Antibody Fv design against an SCP2 domain from Salipaludibacillus

A tryptophan in a leucine-rich helix marks this site on the SCP2 sterol-binding domain-containing protein from Salipaludibacillus. Around it, helices and loops present a mix of nonpolar and charged side chains. All structures and binding effects described here are computed, and none has been measured.

Target sequence: METLLYSAINDMSQQEQASQLLKKYDIKVKLTCEDRVWYLDFQQSAVNVIQAVEEHEVAVFISGDEEVITHLLKGEDFLLAMSKRGDLIADGALKYLLWLEALFYLYYPKKSH

Starting Fv: VH: QVQLVQSGAEVKKPGSSVKVSCKASGGTDDIYVISWVRQAPGQGLEWMGWIRIFLSLTNYAQKFQGRVIITADESSNTAYMELNSLKSEDTAVYYCAKLKYEEDSERKNFYIEDLDIWGQGTMVTVSS VL: DIVLTQTPLSLPVSLGDQASISCRSSQSLEDSNGYIYRHWYLQKPGQSPKLLIYKVSNRESGVPDRFSGSGSGTDFTLKISRVEAEDLGVYFCSQFVYLYTVTFGAGTKLELK

Computed backbone of the complex, before any changes:
Amino acid sequence: METLLYSAINDMSQQEQASQLLKKYDIKVKLTCEDRVWYLDFQQSAVNVIQAVEEHEVAVFISGDEEVITHLLKGEDFLLAMSKRGDLIADGALKYLLWLEALFYLYYPKKSH
Amino acid sequence: QVQLVQSGAEVKKPGSSVKVSCKASGGTDDIYVISWVRQAPGQGLEWMGWIRIFLSLTNYAQKFQGRVIITADESSNTAYMELNSLKSEDTAVYYCAKLKYEEDSERKNFYIEDLDIWGQGTMVTVSS
Amino acid sequence: DIVLTQTPLSLPVSLGDQASISCRSSQSLEDSNGYIYRHWYLQKPGQSPKLLIYKVSNRESGVPDRFSGSGSGTDFTLKISRVEAEDLGVYFCSQFVYLYTVTFGAGTKLELK
């Protein structure tokens, strides 16, 4: 999980389409995978893992088990589709959820037909 | 309460272009996705494409690739559909419709549903 | 390409009759992993289409209880328990592949005998 998360973050900054989307919003995301928590800081067209953040500063909360979060981070499924099925919980303003969905999908599947 | 109001009917010559507007007004919900659907006289519904307004990301039906341009102005909640190189077969009513979003109170998720609110339609007539 | 085959194309009825309209997709719902959503629209003469049933079986707000939807796999069905004059028009089945494409069936004209 941890290696996949850092790889996904690094690849977002290097993918041209994803890097253009990174310019749209500056937000903090809390990612909970079972009992593990990461905070993603989307800021100034970049994304980094940061230390614990106060809950009121978090714009989006994503929570799921390891299998589901792995599918998200590999761009193998859509954030809101998984949320609608109940596979994970995604809570936040819909504009941010749609933005994150595009980011996770665009960076990873280098080909999908 | 949300309403989609489209621009008025147009008469065009073959080979020209048309640009139809779709303005969202009323209601408290943001409009995130606008789809364009046309209906030729006496025919069924034909999906043309959609736009994710806040992201300016579009998908087009293959039939319209290269002829349709869908754009949006986020600040005015207005979407546009431009169809180029018009032919008589493009005579139709053109609808905009918004994608439905609903929060699931049990899971606190937003749903993306099908097209729940439609504009009044814009008749485009292509004749020589 | 996704194809929706709608039957019948014309459905003559008397008021008070039960009506049933079928739609078959070239894709199975179970194969979709939750990416496929299936809906029904009614278009009355001179009006825009109106969403009637979403996600197979959920009535849109303001839709009477006499309308019901069901289906699984490749097939989904709209039923009207007692046809009223206001129900006359053309019914379209629809399939939405999440954030990708929308497909419509050819339509079923519900009309008086």

Binder residues are labelled HC (heavy chain) or LC (light chain) and numbered sequentially along each chain; unlabelled residues are the target's. Each step modifies the reference, the best design so far, and is compared with it.

Step 1 replaces HC Glu113 with Thr and LC Leu99 with Asp, and predicted binding is greatly reduced. The original side chains, in HC CDR3 and LC CDR3, only graze Lys84 and Glu101 respectively. The variant cannot be placed reliably on the target, and such faint contacts do not explain why. The starting design remains the reference.

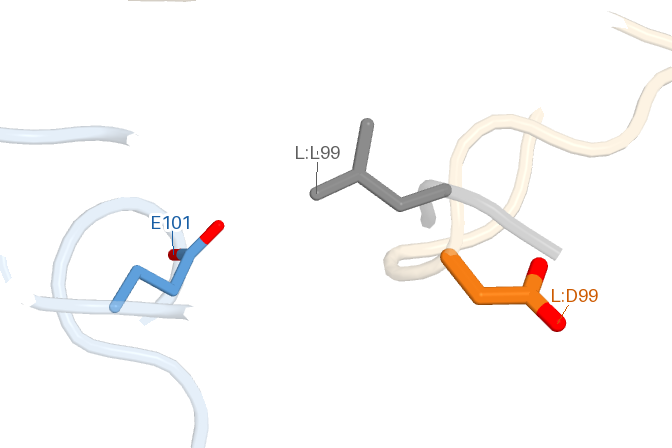
LC Leu99 to Asp near target Glu101, with the variant laid onto the earlier pose, the old side chain gray, the new one orange and target residues blue. The close-ups each come from a single predicted structure, whose polar contacts are dashed; the text goes by what most predictions agree on, which may be fewer bonds.

Step 2 brings HC Arg52 to Met and HC Leu57 to Phe, and the modelled interface improves. Both old CDR2 residues merely brush Ala102. HC Met52 makes no lasting contact, but HC Phe57 rests against Ala102 and Leu106, while HC Phe54 gains Leu98 and LC Tyr35 gains Arg85. The ring plausibly covers this nonpolar helix surface better, although removing the arginine may also contribute. Both replacements enter the reference.

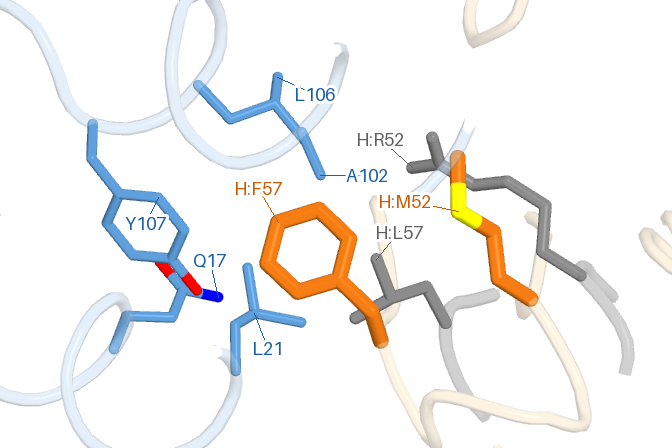
HC Leu57 to Phe and HC Arg52 to Met, with target Leu21, Ala102, Leu106 and Tyr107.

With HC Ile31 to Val and HC Phe110 to Tyr, step 3 ranks better. HC position 31, in CDR1, has no consistent contact either way. The CDR3 tyrosine lies against Leu94 and Leu97 just as the phenylalanine does, and LC Tyr35 loses Arg85. These contacts leave the gain unexplained. The pair is carried forward.

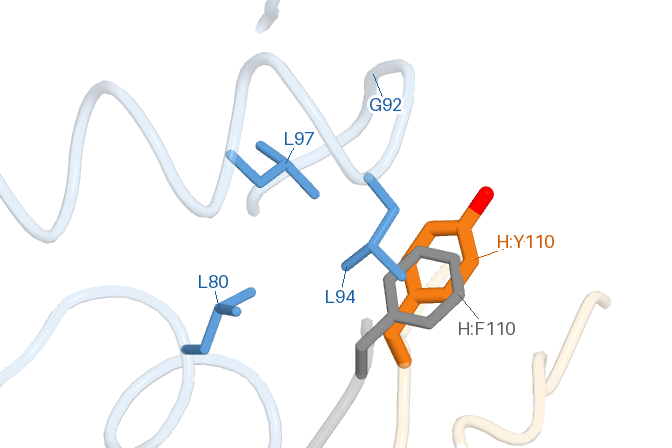
HC Phe110 to Tyr, with target Leu80, Gly92, Leu94 and Leu97.

Step 4 tries HC Phe54 to Asp and HC Asn109 to Trp, and predicted binding is reduced. HC Phe54 forms a backbone hydrogen bond to Lys24 and nestles against Tyr25, Lys95 and Leu98, whereas the aspartate only skims Lys24 and Tyr25. In CDR3, the tryptophan trades hydrogen bonds with Ser83 for one to the Gly92 backbone. It also reaches Leu97 and Leu94, the latter now lost by HC Tyr110. Either the missing ring or the rearranged loop could be responsible, and neither replacement is kept.

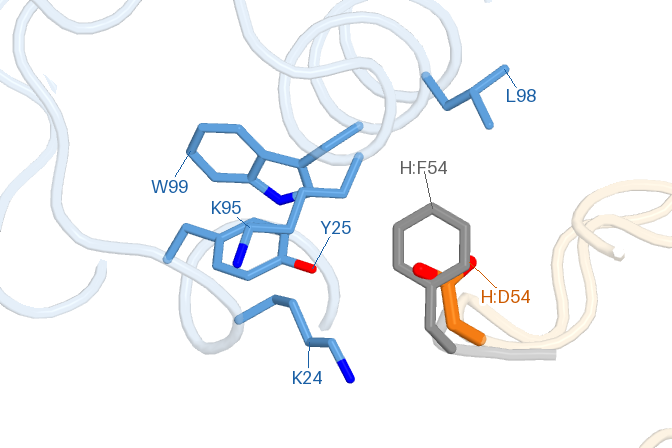
HC Phe54 to Asp, with target Lys24, Tyr25, Lys95 and Leu98.

In step 5, HC Phe54 to Tyr and HC Tyr111 to Phe give a design that ranks worse. HC Tyr54 retains the backbone bond to Lys24 but loses the packing with Tyr25, Lys95 and Leu98, perhaps because the hydroxyl fits poorly there. HC position 111 meets Lys84 with either ring. Elsewhere, HC Phe57 loses Tyr105 and LC Tyr37 loses Lys84. The reference stands.

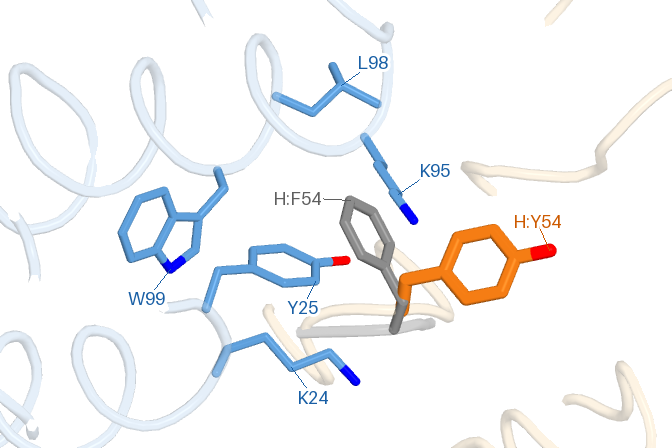
HC Phe54 to Tyr, with target Lys24, Tyr25, Lys95 and Leu98.

Step 6 combines HC Val33 to Thr, HC Glu113 to Thr and LC Leu99 to Asp, and predicted binding is improved. Neither HC position engages the target before or after. LC Leu99 by now touches Phe78 and Tyr105, and the aspartate keeps only Phe78. Meanwhile HC Phe57 gains Phe78, and HC Tyr101 and HC Tyr110 gain Leu80, suggesting a closer overall fit. All three replacements are kept. Two of them fare badly in step 1, so their effect appears to depend on HC Thr33 or on the replacements adopted since.

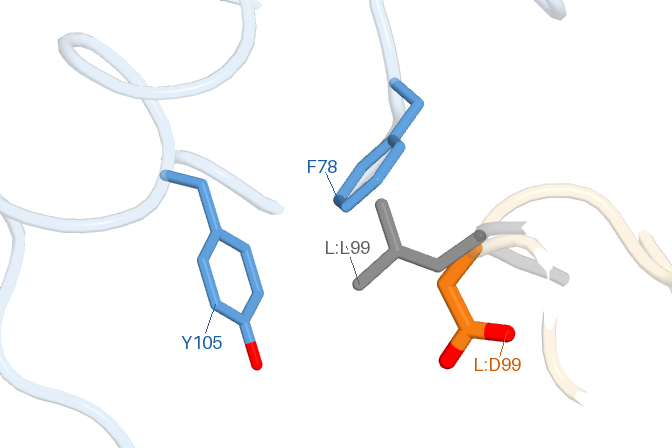
LC Leu99 to Asp, with target Phe78 and Tyr105.

Step 7 makes HC Phe54 to Ile, HC Asn109 to Asp and LC Tyr35 to Trp, and the modelled interface deteriorates sharply. The isoleucine keeps the Lys24 backbone bond, but of the ring's packing partners only Lys95 remains. The aspartate largely withdraws from Ser83 and Lys84, and the LC CDR1 tryptophan holds Ala81 but loses Lys84. HC Arg107 bonds to the Ser83 backbone, yet brings its positive charge close to Lys84. Lost packing and repulsion may both matter, and the variant is dropped.

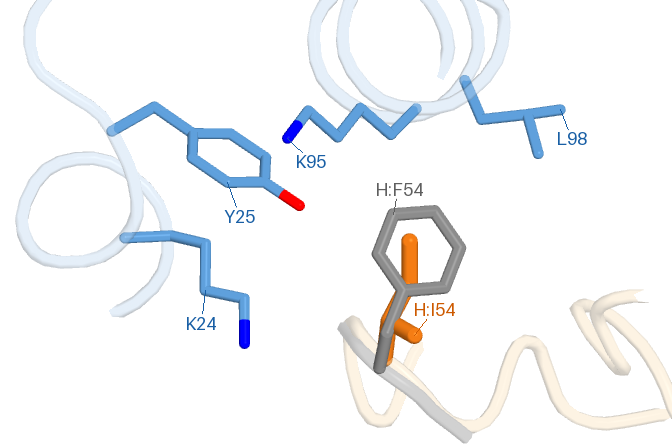
HC Phe54 to Ile, with target Lys24, Tyr25, Lys95 and Leu98.

HC Leu55 to Val, HC Phe57 to Trp and HC Tyr101 to Lys make up step 8, which ranks far worse. In the reference, HC Leu55 meets Leu21 and Trp99, HC Phe57 meets Phe78, Ala102, Tyr105 and Leu106, and HC Tyr101 covers Leu80, Leu94 and Leu98. The variant has no dependable placement and is discarded. A shorter side chain, a bulkier ring or a charge among leucines could each disturb this hydrophobic face.

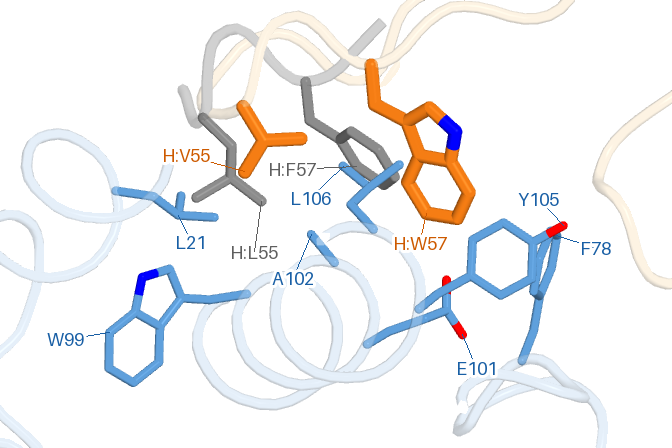
HC Phe57 to Trp and HC Leu55 to Val, with target Leu21, Phe78, Trp99, Ala102, Tyr105 and Leu106.

Step 9 pairs HC Phe57 to Ile with HC Tyr111 to Phe, and predicted binding is strongly reduced. The isoleucine touches Leu21 in place of Phe78, Ala102, Tyr105 and Leu106, suggesting that hydrophobicity alone cannot substitute for the ring. HC Phe111 still meets Lys84, but it also features in step 5 and may share the blame. HC Met52 loses Leu98, and LC Tyr35 gives up Lys84 while gaining a hydrogen bond to Asp77. Nothing is carried forward.

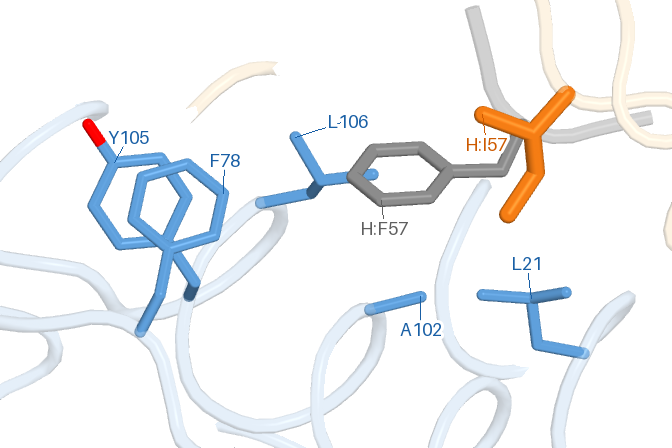
HC Phe57 to Ile, with target Leu21, Phe78, Ala102, Tyr105 and Leu106.

Under HC Phe57 to Ala and HC Asn109 to Ser, in step 10, the modelled interface deteriorates. The alanine touches only Tyr107, presumably being too small to span the ring's patch. The serine exchanges packing against Ser83 and Lys84 for hydrogen bonds to Ser83 and the Ala90 backbone, and LC Tyr98 loses Asp77. The new bonds do not appear to compensate, and the reference is retained.

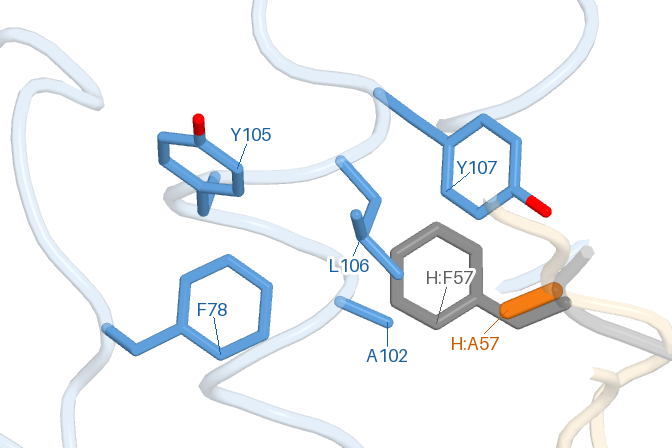
HC Phe57 to Ala, with target Phe78, Ala102, Tyr105, Leu106 and Tyr107.

Step 11, HC Leu55 to Thr with LC Tyr98 to Leu, ranks much worse. The threonine still reaches Leu21 and Trp99, though with less nonpolar surface to offer. LC Tyr98 lies against Asp77 and Phe78, whereas the leucine scarcely meets Phe78. HC Phe57 also loses Phe78, so a looser hold on that loop is a possible cause. Both replacements are set aside.

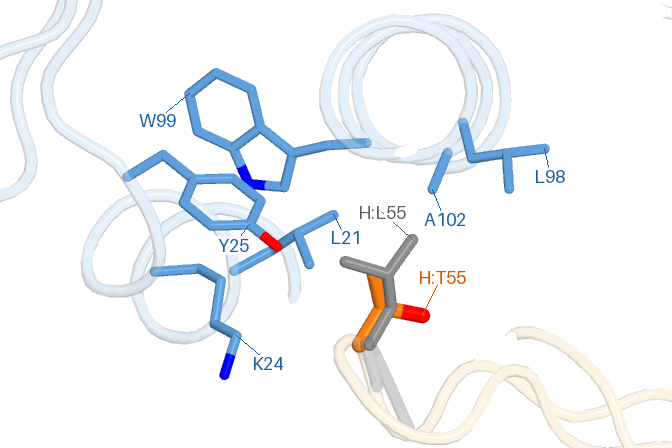
HC Leu55 to Thr, with target Leu21, Leu98 and Trp99.

Step 12 introduces HC Phe57 to Asn and HC Arg107 to Gly, and predicted binding is reduced. The small polar asparagine gives up the ring's packing and just brushes Ala102. HC position 107 has no regular partner in either form, so the lost ring is the likelier cause, although glycine could also loosen CDR3. The reference stays as it is.

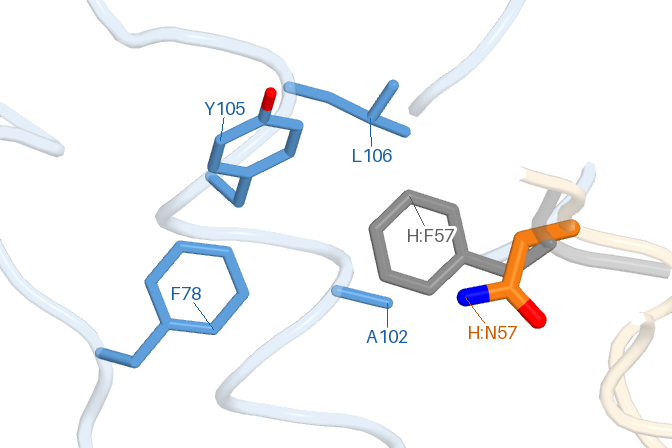
HC Phe57 to Asn, with target Phe78, Ala102, Tyr105 and Leu106.

Step 13 changes HC Tyr32 to Asp and LC Asn33 to Asp, and the design ranks better. HC Tyr32, which touches Leu94, Lys95 and Leu98 in the starting design, is no longer engaged in the reference, and the aspartate is not either. LC Asp33 loses the backbone hydrogen bond to Arg85 and only grazes that residue, while HC Val31 gains Leu94. Added negative charge may suit the site's lysines and arginine, but neither aspartate forms a salt bridge to support this. Both join the reference.

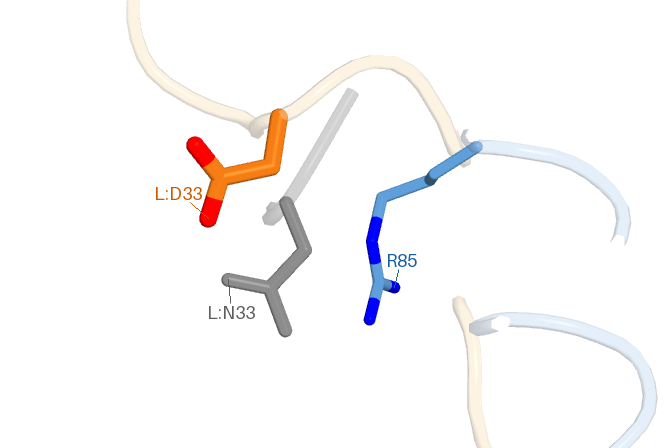
LC Asn33 to Asp near target Arg85, with the old binder laid onto the new pose.

With LC Tyr98 to His and LC Tyr100 to Phe, step 14 sees the modelled interface deteriorate severely. The histidine keeps Phe78 but swaps Asp77 for Ala81. Lacking a hydroxyl, LC Phe100 loses the hydrogen bond to Glu101, along with its packing against that residue and Phe78. HC Trp50 and HC Phe57 lose Phe78 too, which suggests that these tyrosines help seat both chains around it. The variant is dropped.

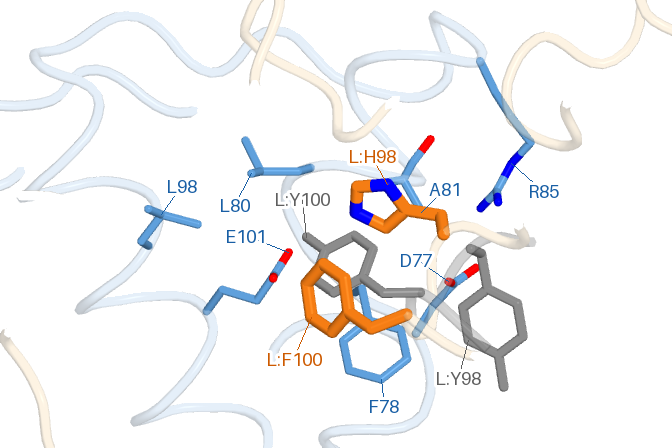
LC Tyr98 to His and LC Tyr100 to Phe, with target Asp77, Phe78, Ala81 and Glu101.

Step 15 tests HC Tyr101 to Trp and LC Tyr37 to Phe, leaving predicted binding essentially unchanged. The tryptophan covers Leu80, Leu94 and Leu98 as the tyrosine does, so this patch seems to accept either ring. LC position 37 stays at the fringe of Lys84. The reference keeps both tyrosines.

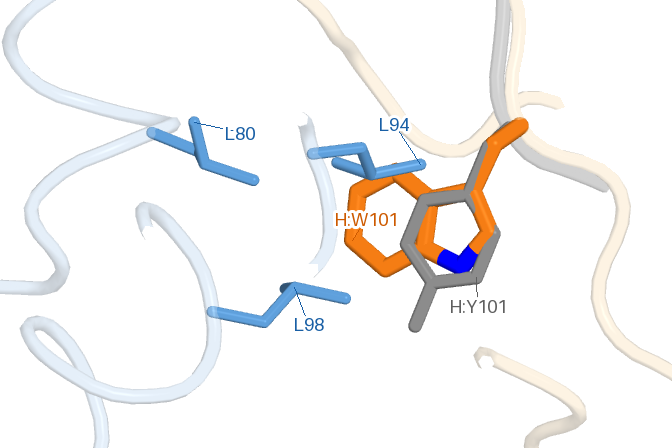
HC Tyr101 to Trp, with target Leu80, Leu94 and Leu98.

For step 16, HC Tyr101 to Arg and HC Asn109 to Lys, predicted binding is heavily reduced. The arginine retains only Leu94, and the lysine keeps the hydrogen bond to the Ser83 backbone but loses its packing there. HC Val31 loses Leu94 and Lys95, and HC Phe54 loses Lys95. A charge probably suits the leucine patch poorly, as step 8 also hints, and the lysine may be unwelcome near Lys84. Neither is adopted.

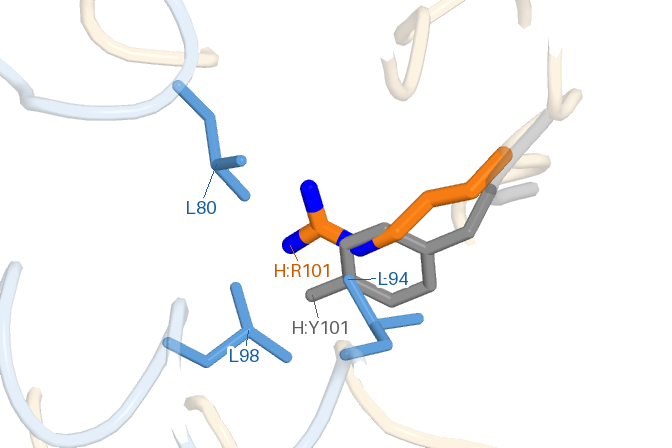
HC Tyr101 to Arg, with target Leu80, Leu94 and Leu98.

The best design overall is the reference from step 13, which ranks far better than the start and has a confidently modelled interface. It carries the replacements of steps 2, 3, 6 and 13.

Final Fv: VH: QVQLVQSGAEVKKPGSSVKVSCKASGGTDDVDTISWVRQAPGQGLEWMGWIMIFLSFTNYAQKFQGRVIITADESSNTAYMELNSLKSEDTAVYYCAKLKYEEDSERKNYYITDLDIWGQGTMVTVSS VL: DIVLTQTPLSLPVSLGDQASISCRSSQSLEDSDGYIYRHWYLQKPGQSPKLLIYKVSNRESGVPDRFSGSGSGTDFTLKISRVEAEDLGVYFCSQFVYDYTVTFGAGTKLELK

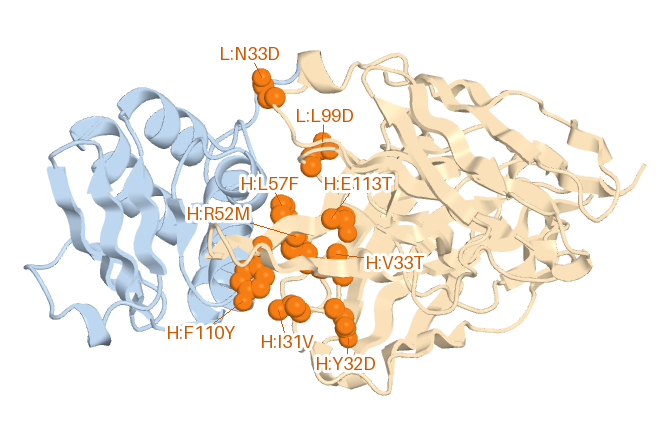
The whole final complex, with the target pale blue, the binder pale orange and side chains that differ from the start as orange spheres.

The predictions favor broad hydrophobic coverage of this target, largely by aromatic rings. They prefer phenylalanine at HC position 57, across Phe78, Ala102, Tyr105 and Leu106, and at HC position 54, against Tyr25, Lys95 and Leu98, with HC Leu55 beside Leu21 and Trp99. Leu80, Leu94 and Leu98 take tyrosine or tryptophan at HC position 101, with HC Tyr110 extending the cover to Leu97. LC Tyr98 and LC Tyr100 flank Phe78, the latter also hydrogen bonding to Glu101. At the polar rim, the final model has HC Asn109 at Ser83, HC Tyr111 and LC Tyr35 against Lys84, and salt bridges from HC Glu74 to Lys24 and HC Asp104 to Lys84.

The predictions disfavor giving up either HC CDR2 phenylalanine, shortening HC Leu55, placing a positive charge on the leucine patch, or replacing the LC CDR3 tyrosines. Every step combines replacements, so these preferences are inferences, best supported where a pattern recurs, as at HC positions 54 and 57.